The target is a putative pterin-4-alpha-carbinolamine dehydratase: MTERLSDTARKTVLGPLLDNGWELLGDRDAMRKTFKFKDFTEAFGWMTRAAMFAEKWDHHPEWSNTYNTVVVTLTTHDVDGLSALDAKLARKMDGL

The starting antibody Fv, numbered sequentially along each chain: VH: QVQLVQSGAEVKKPGASVKVSCKASGYTFTDYIMHWVRQAPGQGLEWMGYIFEFLDLINYHQNFKDRVTMTRDTSISTAYMELSRLRSDDTAVYYCARDGSYSGDKLKDYPWGQGTTVTVSS VL: DIVMSQSPSSLSASVGDRVTITCKSSQSFKSLLRNVDLFAWYQQKPGKSPKLLIYWASRRASGVPDRFSGSGSGTDFTLTISSLQPEDFATYYCQQYGLGLTFGQGTKLEIK

This is the structural model for those sequences.
């Protein structure tokens, strides 16, 4: 069941995510991070590993890749904002 | 009905470690934040940190981060707090307390464990 | 560091009295989703776990008598007991719960 991320969860999870380079978007309840890698192969390999978790959780990022750079935006359209799955995927991405 | 049942009293010597357990029932353990709070005799409440299993988050208060370890066993819905290198001023009652979940901010009922007395003496 | 300062540190009152306890927070903690303060009041009786009285600065927790009320916003908060009862002998703590938990030092209420 997809639900909007609670205030309690936001207070616990957003600090660590912001410390790791995630940014809250000003115009919608979403977050974005730019990941940089050595080269394209590392970036694509990382995206493949991240995609495995996105598929496992049936929760997919809005993202783009240019050479060694991947820009990831996370939000949940069904709840018009951040959900627990956005936070969970962001946390996983930071550890890949 | 939500219940938090903690392990029994402990007597420890300085330099030892203590591990306190908190068994939860009446709710989905992995969805909610679990805090640990202590209270020295005649003193106020001191927050030690939390574990939030759903998001795989553990956060320790700066005063404890070098000595505290918070863990869990989700198969038995139990949280643990271990404090190492005990000193006499660690003598206190240690509480677990459940906060909100990843999706709910319902603080109408904020359950606490019954407390675990830890005495650190020579 | 987050500091929660309660006043007074102790007080004595008679049954039926109106009692007011204040708390100042070193900073404001607001809900990201709601226009509410992430601020609470607790009651603790000797030998017992703390009991939540008020959350969101002014909302009573389940089973809390309506003689308990919370007010204030931002950094200044007040707990009021409108007609003190013998069972209200306890220590009262304010708490912010917006960034970890921080408790005030407590106010010991003694019933004459």

Every structure and outcome here is a prediction, and no binding has been measured.

What does heavy Y50R do, given that this CDR-H2 tyrosine rests against target T12 and hydrogen-bonds to its backbone?

By the model, the variant is far less likely to bind than the starting design, which remains the parent sequence. No reliable pose emerges. A long, charged side chain may be hard to accommodate against this target helix.

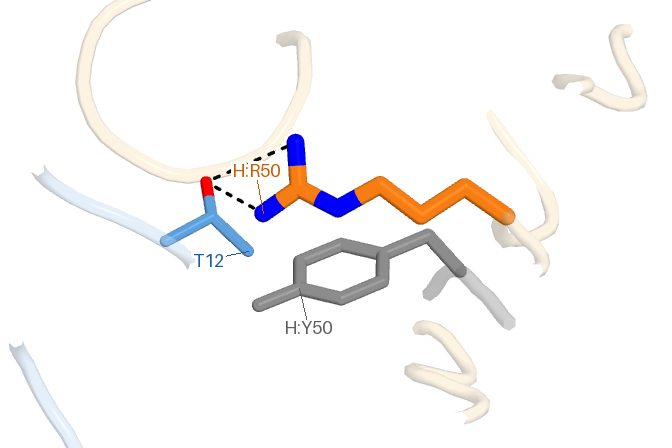
Heavy Y50R beside target T12, with the old side chain gray, the new one orange and the target blue. The close-ups each come from a single predicted structure, whose polar contacts are dashed; a bond that most other predictions lack is treated as absent in the text.

Light Y97, in CDR-L3, makes no lasting contact with the target. How does light Y97I fare?

It underperforms in silico and is dropped. The model cannot place the antibody with confidence, and no lost contact explains why.

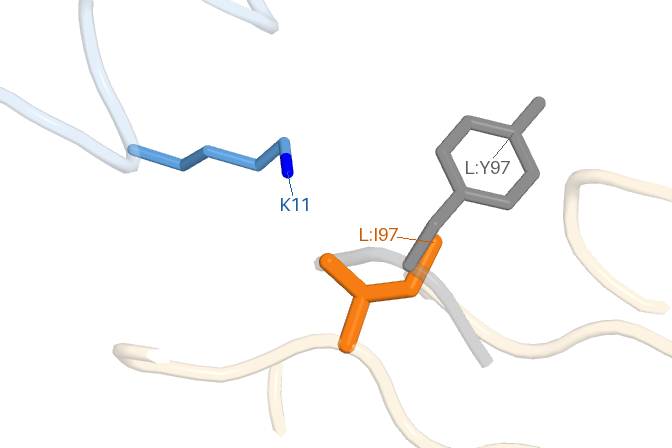
Light Y97I near target K11.

What about heavy D105H? This CDR-H3 aspartate hydrogen-bonds to target S6 and T8 and to the backbone of D7 and T8, despite sitting near the negative charge of D7.

Predicted binding becomes much less likely, so the parent sequence stays. The complex has no dependable pose. A bulky ring probably cannot reproduce the way aspartate accepts hydrogen bonds at the start of a helix.

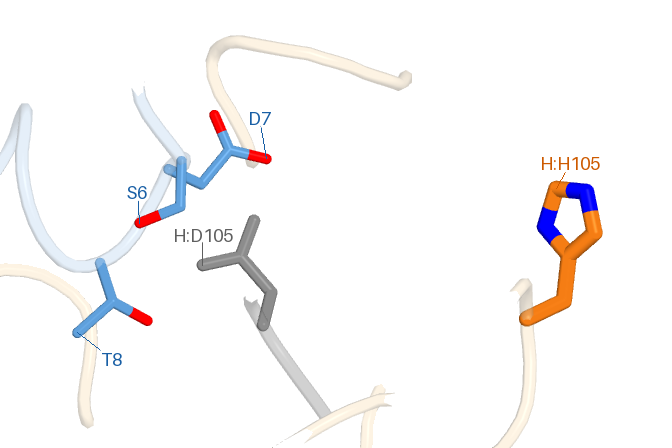
Heavy D105H laid onto the parent's pose, with target S6, D7 and T8.

What follows from heavy F29S+D105N+L107P + light Y97I? Of the old residues, only heavy D105 steadily touches the target, from S6 to T8. Heavy F29 lies in CDR-H1 and heavy L107 in CDR-H3.

This variant outperforms in silico and becomes the parent sequence. The pose shifts: heavy S29 meets target E3 and hydrogen-bonds to the backbone of M1, while light I97 rests on target T8. Heavy N105 only grazes target R4, and heavy P107 has no regular partner. Heavy Y50 gains contact with target T8, and heavy D56 loses its backbone bond to target R91. No single substitution can take the credit here, and light Y97I, harmful alone, shows how a combination can differ from its parts.

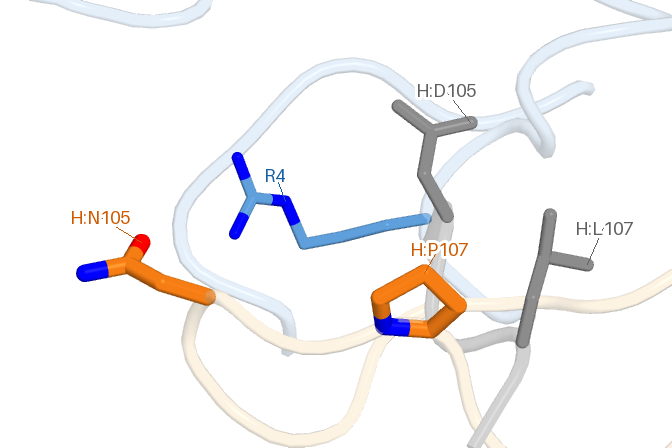
Heavy D105N+L107P near target R4, with the earlier binder laid onto the variant's pose.

Heavy Y50 now lies against target T8 and T12 and hydrogen-bonds to the latter. How does heavy Y50P compare?

The two perform about equally in silico, and the parent sequence is kept. Proline makes no steady target contact, so the tyrosine's contacts seem dispensable in this pose. The earlier trouble may have come from adding arginine more than from removing tyrosine.

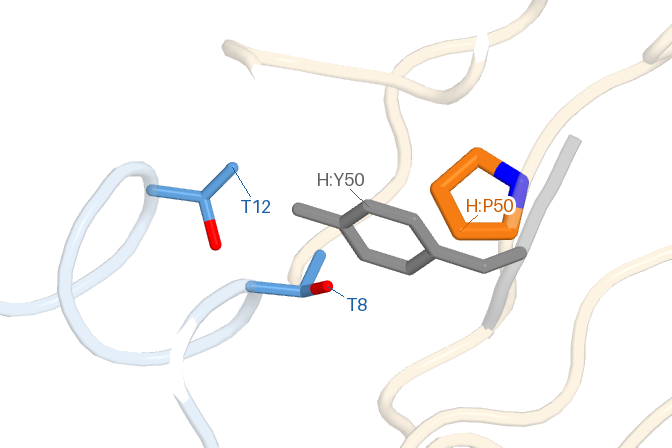
Heavy Y50P with target T8 and T12.

What happens with heavy Y102R, where the CDR-H3 tyrosine lies along target R4 and S6 and hydrogen-bonds to D7?

It underperforms by a wide margin in silico and is discarded. The model finds no convincing pose. Losing the ring while bringing a positive charge near target R4 is a plausible cause.

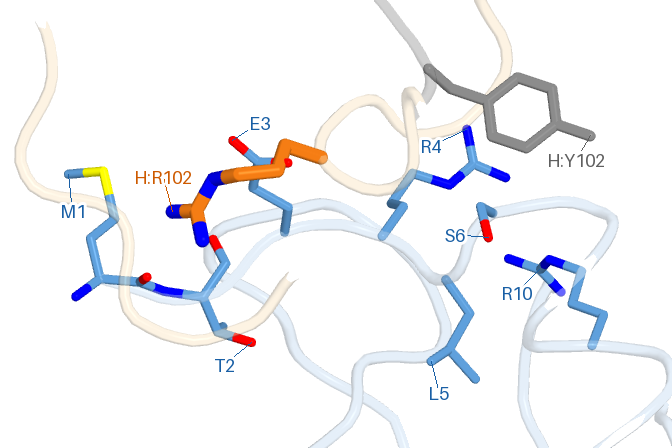
Heavy Y102R laid onto the parent's pose, with target M1 through S6 and R10.

How does heavy D31Y+D99T+G100A+N105G fare? Heavy D31, in CDR-H1, hydrogen-bonds to target T2. In CDR-H3, heavy D99 bonds to target S6 and T8, while heavy G100 and N105 brush target S6 and R4, respectively.

The model rates it less likely to bind, and it is not kept. Heavy Y31 rests on target A84, heavy T99 touches target T8, the heavy A100 backbone bonds to target S6, and heavy G105 has no lasting contact. The new contacts may not repay the loss of the aspartates' hydrogen bonds, though the substitutions are not separated.

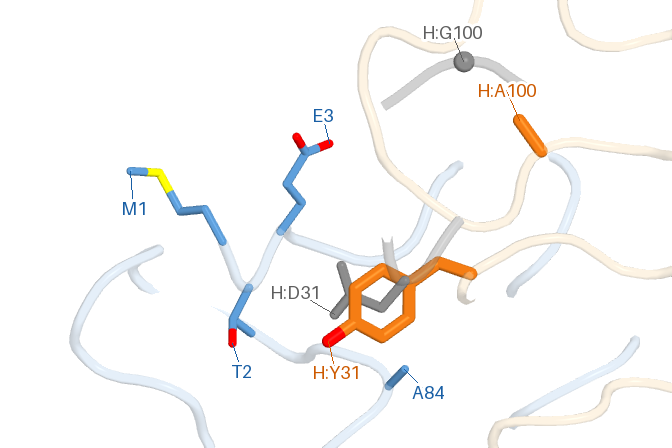
Heavy D31Y+G100A with target M1, T2, E3 and A84.

Light K30, in CDR-L1, hydrogen-bonds through its backbone to target K11. Does light K30Q change the prediction?

Hardly at all, and the parent sequence stands. Glutamine keeps the same bond, presumably because a backbone contact asks little of the side chain.

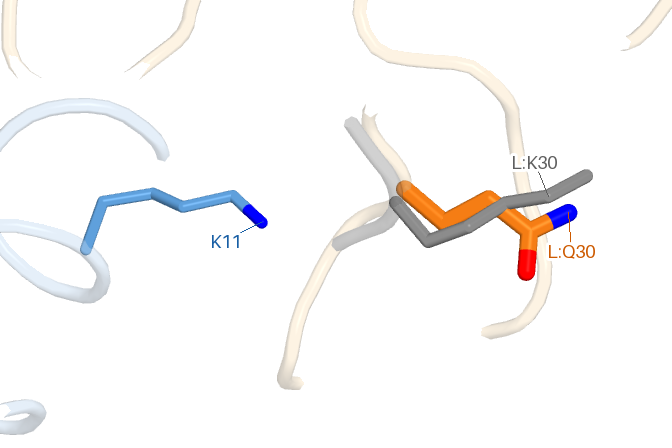
Light K30Q beside target K11.

What is the effect of heavy F54L+R98M+G100L+G104A? Heavy F54, in CDR-H2, covers target A84, L85 and K88. In CDR-H3, heavy R98 forms a salt bridge with target E3, heavy G100 grazes target S6, and the heavy G104 backbone bonds to target R4.

The variant underperforms severely in silico and is set aside. Heavy L54 touches target M1 instead of the helix, heavy M98 and L100 lack steady contacts, and heavy A104 only skims target R4 and S6. The lost aromatic packing, salt bridge and glycine flexibility could all contribute.

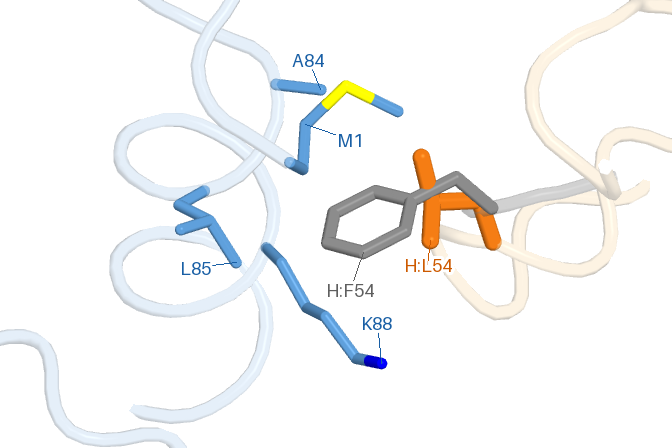
Heavy F54L with target M1, A84, L85 and K88.

In CDR-L1, light L38 sits against target D7 and K11. What does light L38Q do?

Binding is less likely, by the model, so leucine stays. Glutamine touches the same residues, which leaves the result unexplained by contacts. Perhaps leucine better suits the nonpolar stretch of the target lysine.

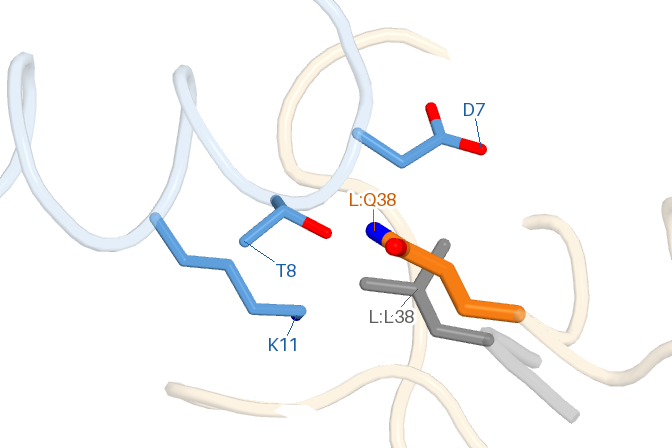
Light L38Q with target D7, T8 and K11.

How does the model judge heavy Y50R+L55Y+Y110A + light G98R? Heavy Y50 contacts target T8 and T12, and heavy L55, also in CDR-H2, nestles among target V13, A84 and K88 with its backbone bonded to R91. Heavy Y110 (CDR-H3) grazes target E3, and light G98 (CDR-L3) grazes target T8 and K11.

It judges the variant far less likely to bind, leaving the parent sequence in place. No trustworthy pose results. Heavy Y50R was already damaging in the starting design, and the larger residues at heavy 55 and light 98 may add crowding.

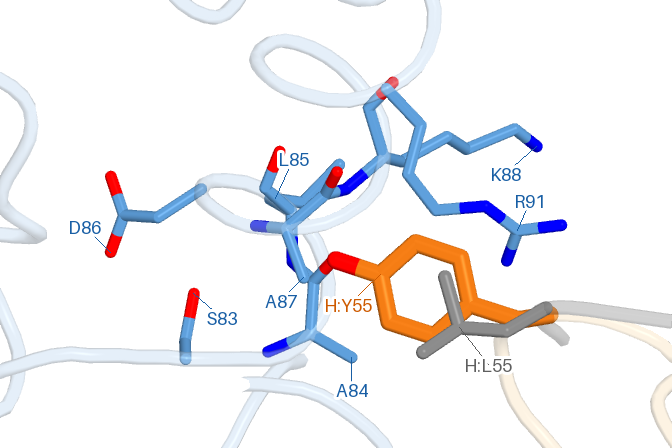
Heavy L55Y laid onto the parent's pose, with target S83 through K88 and R91.

Heavy S29 touches target E3 and bonds to the backbone of M1. What if heavy S29F restores the original residue?

The reversion underperforms in silico, and serine is retained. Phenylalanine finds no steady partner. Heavy Y32 gains a hydrogen bond to target E3, but heavy R98 loses its salt bridge there, and light L99 leaves target K11 and T12. The small serine thus seems to help seat the wider interface.

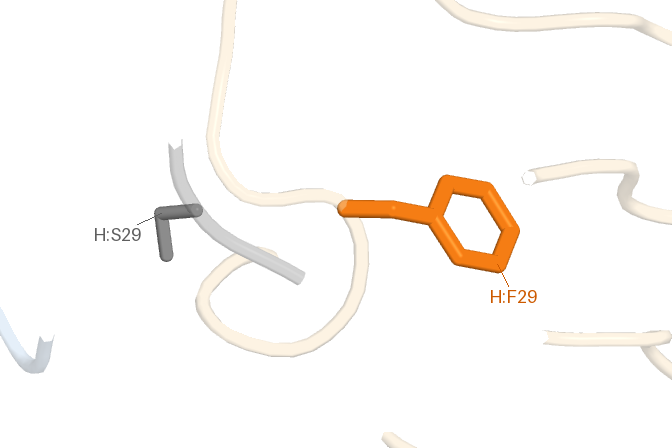
Heavy S29F, with the parent laid onto the variant's pose and no target residue near enough to draw.

What comes of light W56H, in CDR-L2, where tryptophan hydrogen-bonds to target D7?

The variant is about as likely to bind, by the model, and is not adopted. Histidine keeps the bond, although light L32 and L33 lose contact with target R10, and light L33 with target D29. Either ring can donate a hydrogen bond, which may be all this position needs.

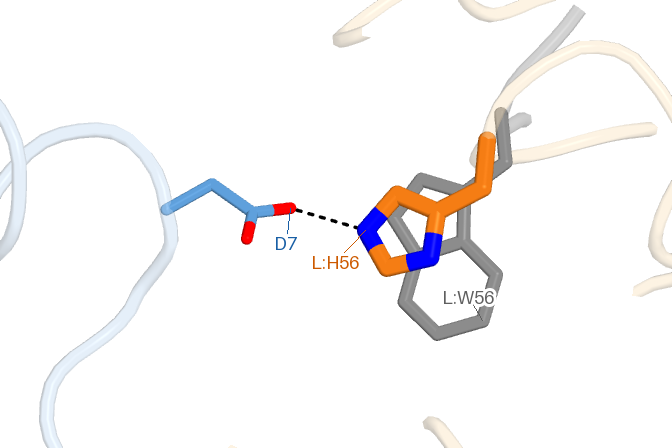
Light W56H beside target D7.

Light R34, in CDR-L1, now sits close to target R4, which is also positive. How does light R34Y perform?

It outperforms the parent sequence in silico and replaces it. Tyrosine hydrogen-bonds to target R4, so the gain probably comes from exchanging repulsion for a favorable polar contact. Light R34 paired with target D7 in the starting pose, a reminder to recheck charges after a pose moves.

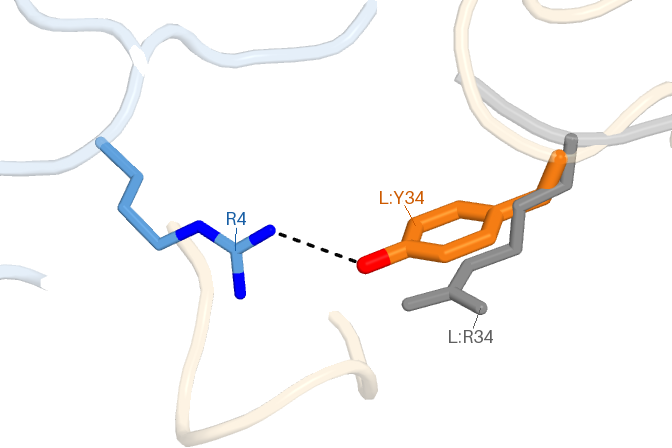
Light R34Y beside target R4.

What does heavy L57V do at a CDR-H2 position that only brushes target V13 and R91?

By the model, it makes binding more likely, and valine joins the parent sequence. Only a faint contact with target R91 remains, so the contacts do not explain the gain. A shorter side chain might let the loop settle more easily.

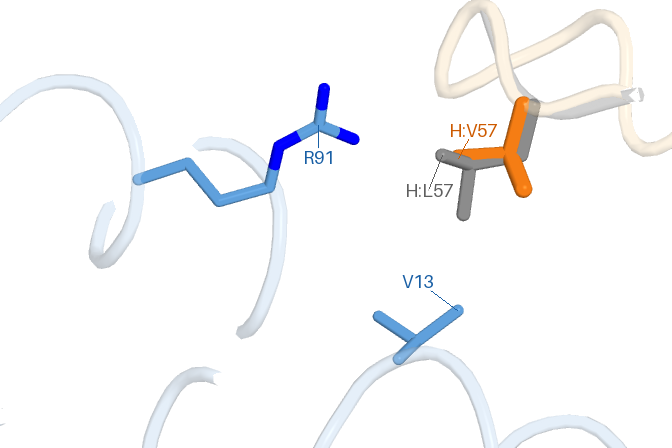
Heavy L57V with target V13 and R91.

Heavy P107 has no regular contact with the target. How does the reversion heavy P107L compare?

In silico it underperforms, so proline stays. Leucine has no steady contact either, but heavy Y102 loses its packing against target R4 and S6 and its backbone bond to R4. Proline probably acts indirectly, holding CDR-H3 in a shape that presents the tyrosine.

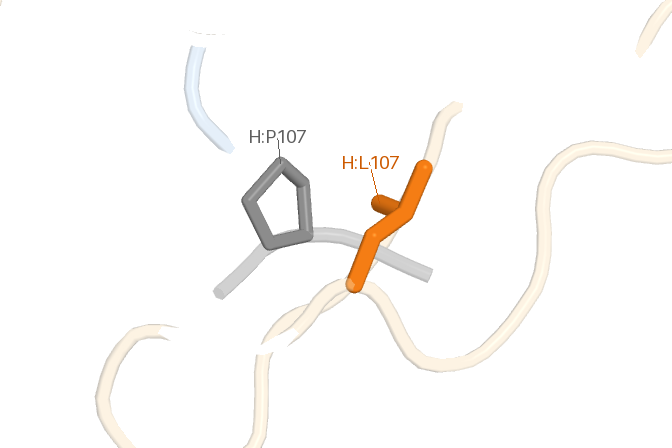
Heavy P107L, with no target residue near enough to draw.

What about light K30I, which puts a branched, nonpolar side chain where the backbone bonds to target K11?

The computed outcome is essentially level, and the parent sequence is unchanged. The bond persists, though light L32 slips from target R10 and light L99 from target T12. As with glutamine, the backbone appears to be what counts.

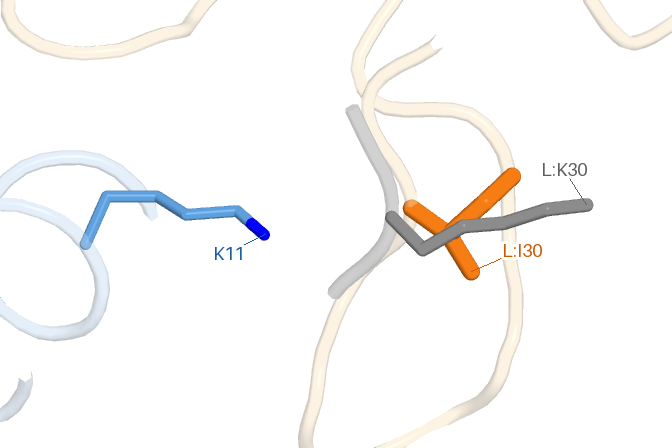
Light K30I beside target K11.

How does heavy T28M+L55D + light K30E+L32S fare? Heavy T28 (CDR-H1) grazes target M1, and heavy L55 lies among target V13, A84 and K88. In CDR-L1, light K30 bonds to target K11 and light L32 leans on target R10.

Binding is far less likely, by the model, and the variant is dropped. Its pose is too uncertain to assign contacts. Putting aspartate into the largely nonpolar site of heavy L55 is a plausible cause, but the other substitutions may share the blame.

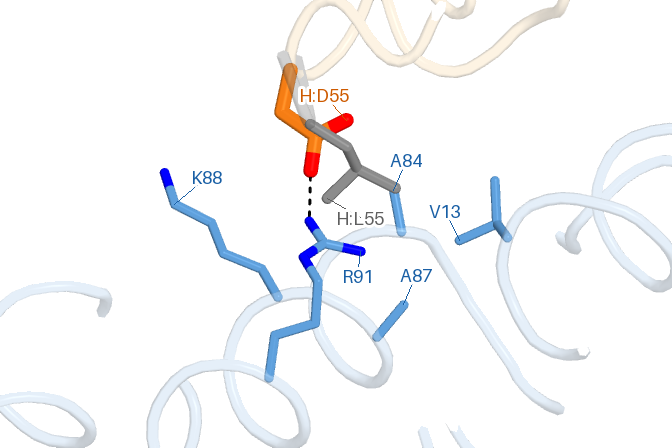
Heavy L55D with target V13, A84, A87, K88 and R91.

The best design carries heavy F29S+L57V+D105N+L107P + light R34Y+Y97I. It has a confidently predicted interface and far outperforms the start in silico.

Its sequence: VH: QVQLVQSGAEVKKPGASVKVSCKASGYTSTDYIMHWVRQAPGQGLEWMGYIFEFLDVINYHQNFKDRVTMTRDTSISTAYMELSRLRSDDTAVYYCARDGSYSGNKPKDYPWGQGTTVTVSS VL: DIVMSQSPSSLSASVGDRVTITCKSSQSFKSLLYNVDLFAWYQQKPGKSPKLLIYWASRRASGVPDRFSGSGSGTDFTLTISSLQPEDFATYYCQQIGLGLTFGQGTKLEIK

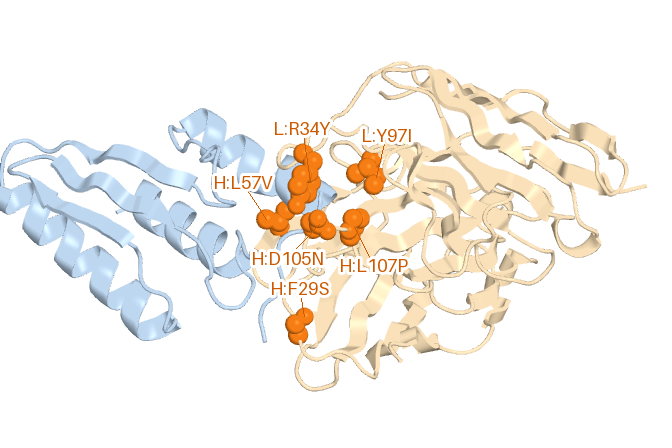
The final complex, with the target pale blue, the binder pale orange and side chains that differ from the start as orange spheres.

The predictions favor a binder that combines nonpolar packing on the target's helices with polar contacts along its N-terminal stretch. Aromatic heavy F52 and F54 and aliphatic heavy L55 cover the patch formed by target L5, A9, V13, A84, L85 and K88. Aliphatic light L32, L33, L38, I97 and L99 line the target helix from D7 to T12.

On the polar side, heavy R98 pairs with target E3, heavy D31 bonds to target T2, and heavy D99 bonds to target S6 and T8. Heavy Y102 spans target R4, S6 and D7, apparently supported by proline at heavy 107. The model also prefers serine to phenylalanine at heavy 29, valine to leucine at heavy 57 and tyrosine to arginine at light 34. It tolerates glutamine or isoleucine at light 30, histidine at light 56 and proline at heavy 50.

The predictions argue against positive charge near target R4, arginine at heavy 50 and glutamine at light 38. Less certainly, since these substitutions came in groups, they also discourage replacing heavy F54 or L55, or the charged heavy D31, R98 and D99.